User: A phenylalanine flanked by lysines and an arginine marks a helical site on prefoldin subunit 5 from Poecilia. I have that target and a 65-residue minibinder.

Target: MAVNLTDLSLPQLEGLKGQLDQEVEFLTSSISQLKIAQNKFVEAKDSLTVLNSNNKGKELLVPLTSSMYVPGTLNDVEHVLVDVGTGYYVEKNVEESKAFFKRKIDFLTKQIEKIQPALQEKHAMKQAVIEVMNLKIQQLQQSQQASQMVGNAKA

Starting binder: SPSPFSFLSSSSLASLPAFIKYFILFLAGDLDPDERRELKRKLRESMDGMDDEDRESVEEFLDDP

A model of the two together, with the target as the first chain:
Amino acid sequence: MAVNLTDLSLPQLEGLKGQLDQEVEFLTSSISQLKIAQNKFVEAKDSLTVLNSNNKGKELLVPLTSSMYVPGTLNDVEHVLVDVGTGYYVEKNVEESKAFFKRKIDFLTKQIEKIQPALQEKHAMKQAVIEVMNLKIQQLQQSQQASQMVGNAKA
Amino acid sequence: SPSPFSFLSSSSLASLPAFIKYFILFLAGDLDPDERRELKRKLRESMDGMDDEDRESVEEFLDDP
Repeated sequence: MAVNLTDLSLPQLEGLKGQLDQEVEFLTSSISQLKIAQNKFVEAKDSLTVLNSNNKGKELLVPLTSSMYVPGTLNDVEHVLVDVGTGYYVEKNVEESKAFFKRKIDFLTKQIEKIQPALQEKHAMKQAVIEVMNLKIQQLQQSQQASQMVGNAKA
Repeated sequence: SPSPFSFLSSSSLASLPAFIKYFILFLAGDLDPDERRELKRKLRESMDGMDDEDRESVEEFLDDP
């Protein structure tokens, strides 16, 4: 089922373009916000990948101050301590945390993939409206130009 | 709800924008407890047509403190 855009007046087309502009802006902003949230989960998950059995026992430098470090070893690769915002830390299972972030990442990918075709459709509809508007404007300009030439020739 | 275009009267199209709007607001996280509860309710109401896997994924977001 389709609307014939050439049957619409310029004011009707301007209203339609405005509505499509708002929908495009909403969908574009939504994708951006979803990608920002997704990137935070990707970074969190990537940070946890260093905690694996291949890295257990590896030596690392532990900062005591900004200018002083001591050697240490990575002993526990199955748990992390998370600062809960009060100066207290909570222990969490690393593998469960990685799986949790992966599920959030995958769901956000699915939402972005659902939105992208809708955004492309609204963009295409908006472009079609603009093309019809331009044709109607060109037709008016050609009519006025022809009328002006006729009036000048009478002089 | 119906749009000014007859070809856009499908209720499934109306639900998709509502879910996305509410989900973005929820991810922003600047809500008092009453607003958060109401937003969770609106999100659950906008999940019609989602498969079970997606519903479970949304619930994981909603249960995250």

How does binder variant p.Ser6Ala/p.Phe19His fare?

Expert: Every structure and outcome here is a computed prediction, not an experimental measurement. This variant ranks worse than the parent sequence, meaning the best design so far. Loop position 6 has no stable contact either way. In helix 1, Phe19 grazes the target's Phe107 and Gln111, whereas histidine grazes Gln111 and Lys114. The binder shifts, and its Ile20 leaves target Phe26. Neither substitution can be blamed separately.

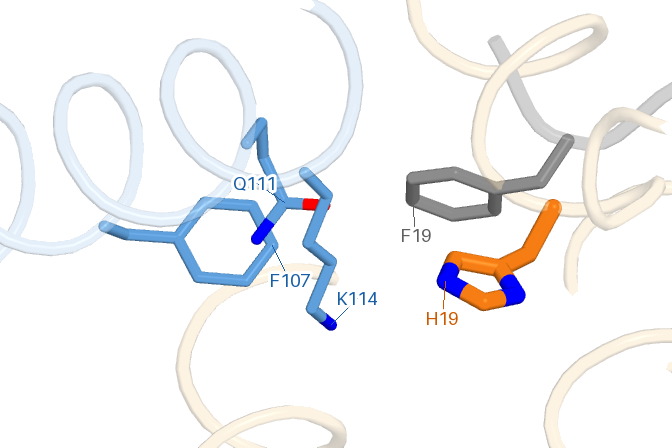
p.Phe19His near Phe107, Gln111 and Lys114, with the old side chain gray, the new one orange and target residues blue. The close-ups each come from a single predicted structure, whose polar contacts are dashed; the text follows the consensus of the predictions, so the two can differ.

User: What about p.Leu8Ala/p.Phe19Gln?

Expert: It scores far below the parent sequence. Loop position 8 trades a faint contact with target Lys122 for equally faint ones with Met1, Ala2 and Met125, while Gln19 finds no lasting partner. The binder's tail gains backbone hydrogen bonds near the target's N-terminus, but its Asp54 loses target Phe107 and Lys110, which may matter more.

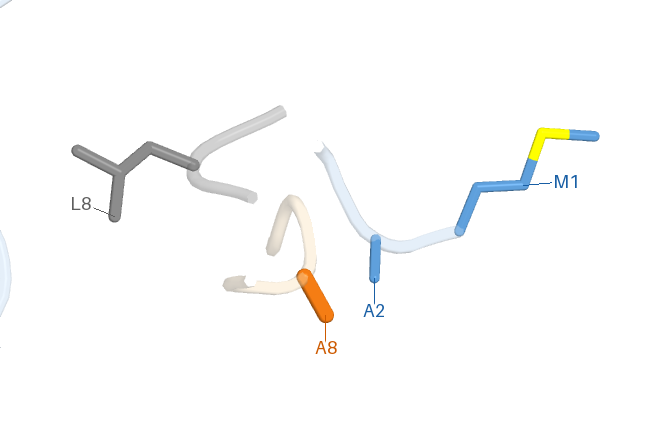
p.Leu8Ala near target Met1 and Ala2, with the old binder overlaid on the new pose.

User: And p.Glu60Gly?

Expert: That ranks worse. Glu60, in helix 3, forms a salt bridge with target Arg103, whereas glycine only brushes Lys104. Losing the charge and loosening the helix could both contribute.

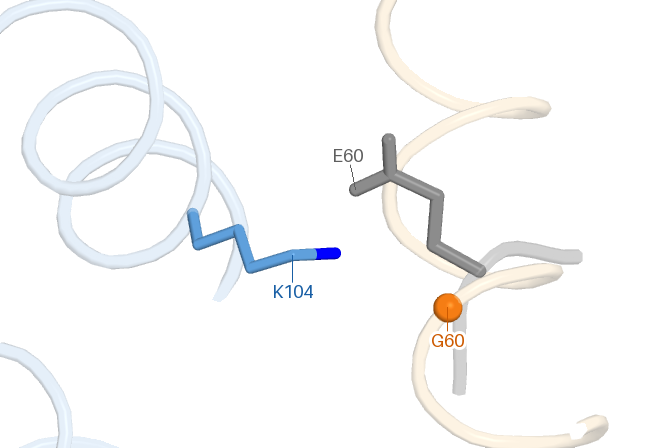
p.Glu60Gly near target Lys104, with the old binder overlaid on the new pose.

User: What does p.Ile24Tyr do?

Expert: It ranks far worse. Ile24, in helix 1, nestles against the target's Ser30, Gln33 and Leu34. With tyrosine, no reliable binding arrangement is predicted, so the ring is plausibly too large for that spot.

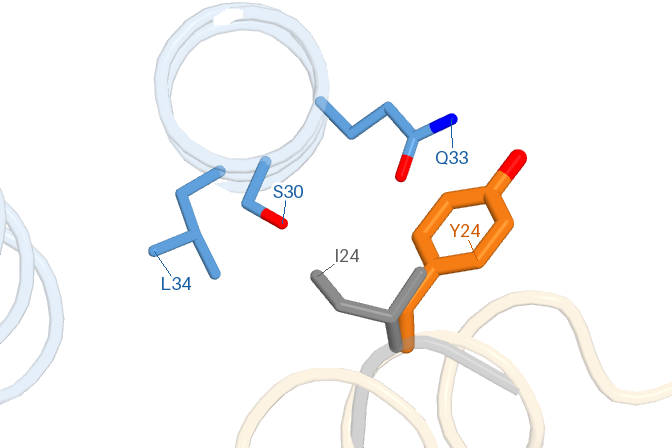
p.Ile24Tyr beside target Ser30, Gln33 and Leu34.

User: How about p.Val58Arg?

Expert: This variant scores below the parent sequence. Like valine, arginine at this helix 3 position lies against target Phe107, and it adds a hydrogen bond to Gln111. However, the binder moves: its Asp54 and Ser57 leave Phe107, and Asp54 loses its salt bridge to Lys110. The longer side chain may displace its neighbors.

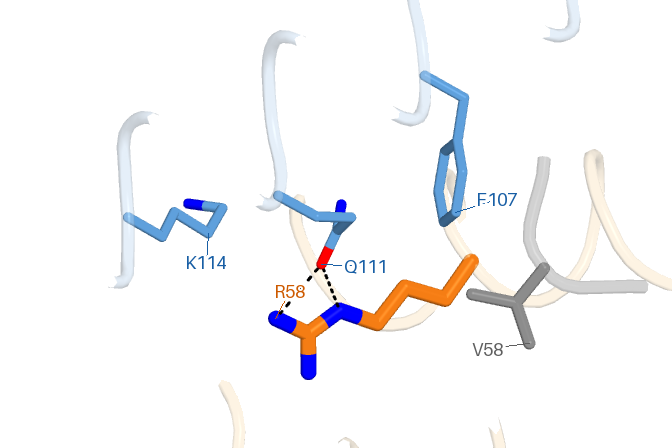
p.Val58Arg beside target Phe107, Gln111 and Lys114.

User: And p.Asp54Leu?

Expert: It falls far below the parent sequence. Asp54, in helix 3, rests against target Phe107 and forms salt bridges with Lys110 and Lys114. Leucine merely skims Gln111 and Lys114, and the repositioned binder also loses the bridge from its Glu60 to Arg103. These lysines appear to favor an acidic partner.

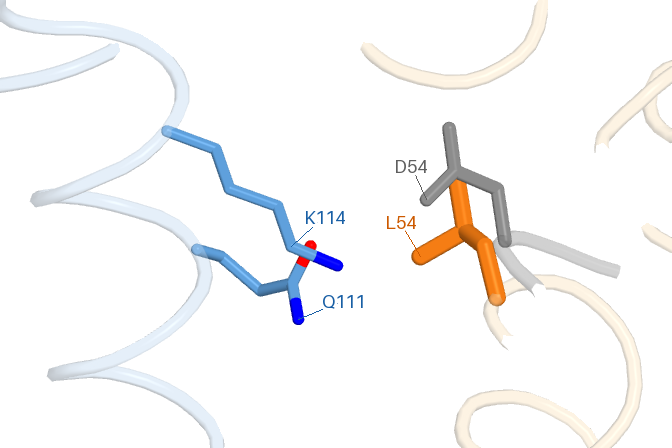
p.Asp54Leu near target Gln111 and Lys114, with the old binder overlaid on the new pose.

User: What happens with p.Leu8Gln/p.Phe19Leu?

Expert: The pair ranks worse. Gln8 settles against target Ala2, but Leu19 lacks phenylalanine's light contacts with Phe107 and Gln111, and binder Asp54 and Ser57 slip off Phe107. Every variant replacing Phe19 has lost ground, suggesting that its ring helps, although each carries another substitution.

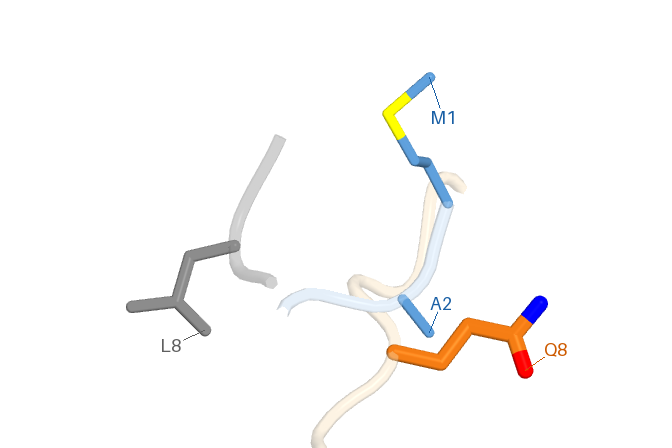
p.Leu8Gln near target Met1 and Ala2, with the old binder overlaid on the new pose.

User: And p.Phe23Leu?

Expert: It ranks better and becomes the parent sequence. Phe23, in helix 1, touches the target's Leu34, Phe107 and Leu108, and leucine keeps Leu34 and Phe107. As the binder resettles, its Leu27 reaches Phe41 and Leu108, and its Phe61 backbone hydrogen-bonds to Lys104. The smaller side chain may let the helix fit this hydrophobic surface more closely. That apparently outweighs binder Asp54 and Ser57 leaving Phe107, and Glu60 leaving Arg103.

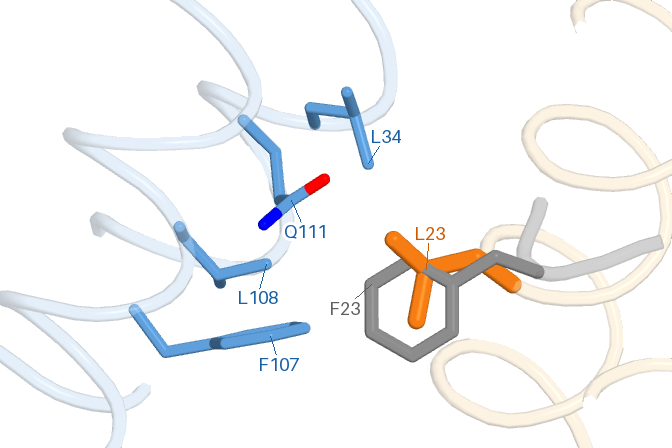
p.Phe23Leu among target Leu34, Phe107, Leu108 and Gln111.

User: What about p.Asp32Ser?

Expert: The ranking is essentially unchanged, so the parent sequence stays. Neither side chain at this loop position makes lasting contact with the target.

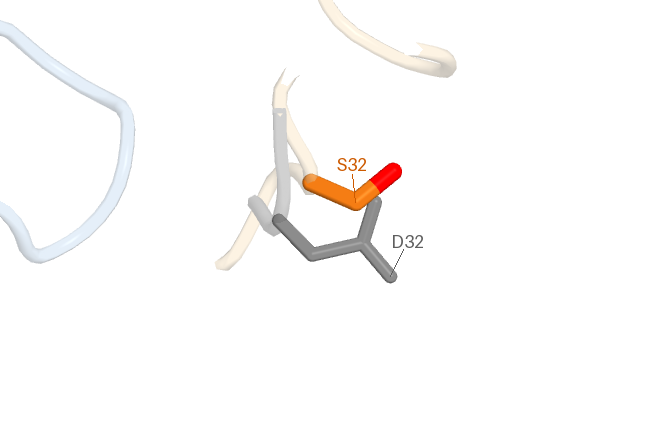
p.Asp32Ser, with no target residue close enough to draw.

User: And p.Phe5Trp?

Expert: It scores about level and is not kept. Phe5, in the N-terminal loop, has no stable contact in the current parent sequence. Tryptophan reaches target Leu16 and Leu20, but binder Asp54 loses its bridge to Lys110, perhaps offsetting any gain.

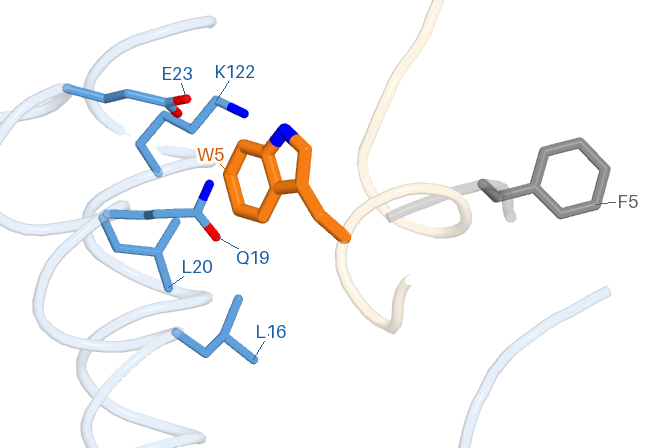
p.Phe5Trp near target Leu16, Gln19, Leu20, Glu23 and Lys122, with the old binder overlaid on the new pose.

User: How does p.Ser3Tyr/p.Val58Trp do?

Expert: It ranks far worse. Loop position 3 stays free of the target. Trp58 keeps valine's contact with target Phe107 and adds Gln111, but the binder shifts and its Asp54 separates from Lys110. The resemblance to p.Val58Arg suggests crowding at position 58, though Tyr3 may contribute.

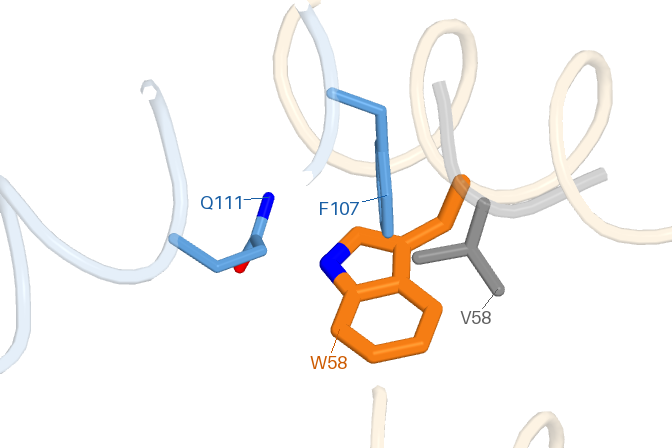
p.Val58Trp beside target Phe107 and Gln111.

User: What about p.Ser9Leu/p.Asp54Ile?

Expert: This one scores below the parent sequence. Loop residue Leu9 reaches target Met125, where serine has no partner. Ile54 leans on Lys114 but cannot form aspartate's salt bridges to Lys110 and Lys114. Given p.Asp54Leu, the missing charge is the likelier cause.

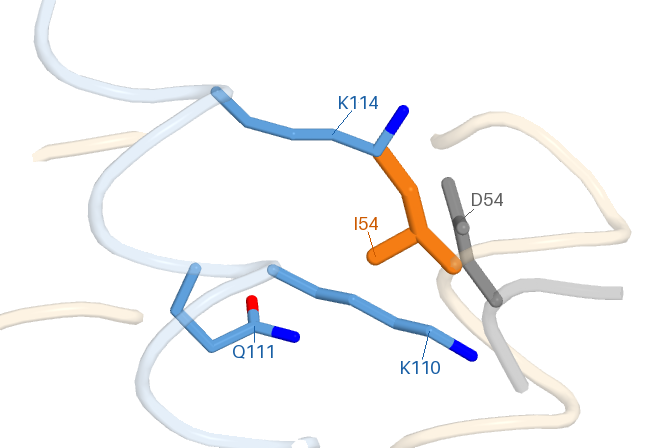
p.Asp54Ile beside target Lys110, Gln111 and Lys114.

User: And p.Ser10Thr?

Expert: It ranks about the same and is not adopted. Ser10, in helix 1, only grazes target Lys122, and threonine has no persistent contact, so little seems at stake.

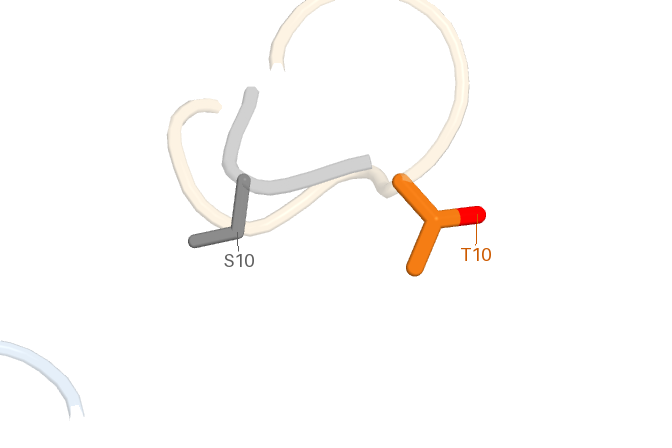
p.Ser10Thr, with the old binder overlaid on the new pose and no target residue close enough to draw.

User: How about p.Pro2Glu/p.Phe5Leu?

Expert: The result is roughly a tie, and the parent sequence stays. Loop position 2 remains unengaged, while Leu5 gains a hydrophobic contact with target Leu16 that brings no evident benefit.

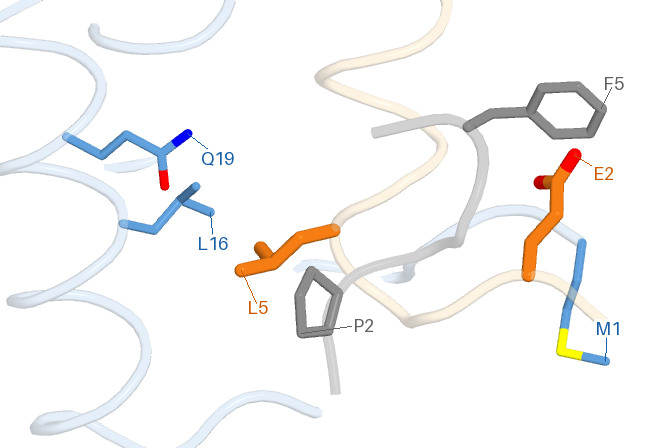
p.Pro2Glu/p.Phe5Leu near target Met1, Leu16 and Gln19, with the old binder overlaid on the new pose.

User: And p.Phe5Trp/p.Pro17Met?

Expert: It scores above the parent sequence, and both substitutions are carried forward. Trp5 gains a contact, this time with target Met125. In helix 1, Pro17 touches target Phe26, while the longer, flexible methionine also reaches Glu23. Since p.Phe5Trp alone makes no clear difference, Met17 probably supplies the gain, though the two could cooperate.

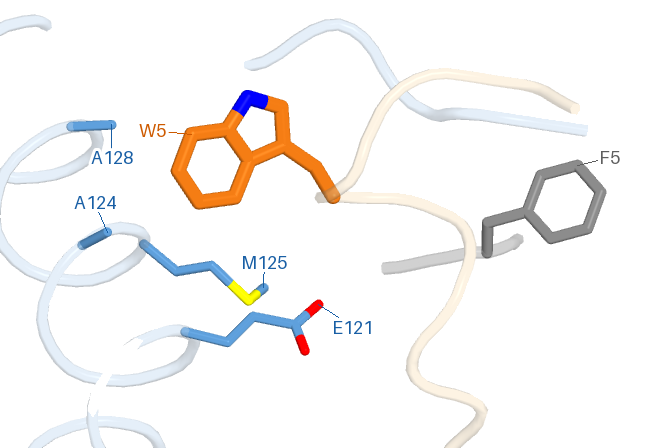
p.Phe5Trp near target Glu121, Ala124, Met125 and Ala128.

User: What does p.Pro2Phe/p.Trp5Phe do?

Expert: It ranks about level and is not kept. Phe2 reaches target Asn4, where proline has no partner, while position 5 loses Met125. This fits Trp5 being dispensable, unless the new contact compensates.

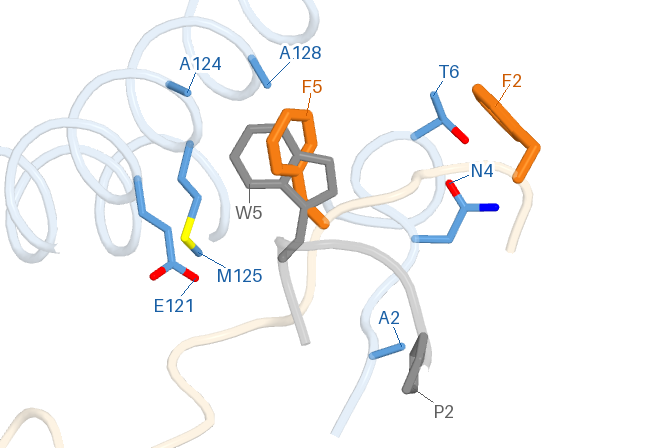
p.Pro2Phe/p.Trp5Phe near target Ala2, Asn4, Thr6, Glu121, Ala124, Met125 and Ala128.

User: Which design comes out best?

Expert: The one carrying p.Phe5Trp/p.Pro17Met/p.Phe23Leu. It ranks better than the starting binder, and its interface is predicted with confidence.

Best binder: SPSPWSFLSSSSLASLMAFIKYLILFLAGDLDPDERRELKRKLRESMDGMDDEDRESVEEFLDDP

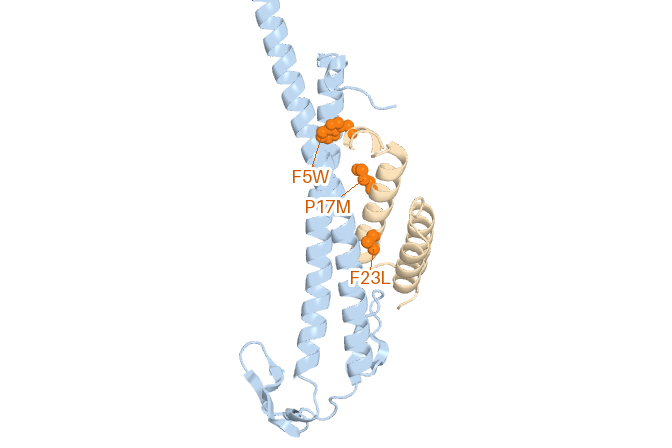
The final complex, with the target pale blue, the binder pale orange and side chains that differ from the start as orange spheres.

User: So what does this target want from a binder?

Expert: The predictions favor aliphatic side chains of moderate size along binder helix 1. Met17 and Ile20 cover target Phe26, Leu23 meets Leu34 and Phe107, Ile24 fits against Ser30, Gln33 and Leu34, and Leu27 reaches Ala37, Phe41 and Leu108.

On helix 3, they favor a compact Val58 against target Phe107, which binder Phe61 also covers, and an acidic Asp54 facing Lys110 and Lys114. In the final model, binder Asp64 pairs with target Arg103. Phe19 is worth retaining, on less direct evidence, while the substitutions tried at positions 2, 10 and 32 make little difference, and position 5 tolerates several hydrophobic residues.

The predictions disfavor tyrosine at binder position 24, long or bulky residues at 58, hydrophobic replacements for Asp54 and glycine at 60. Extra contacts from the N-terminal tail show no clear predicted benefit by themselves.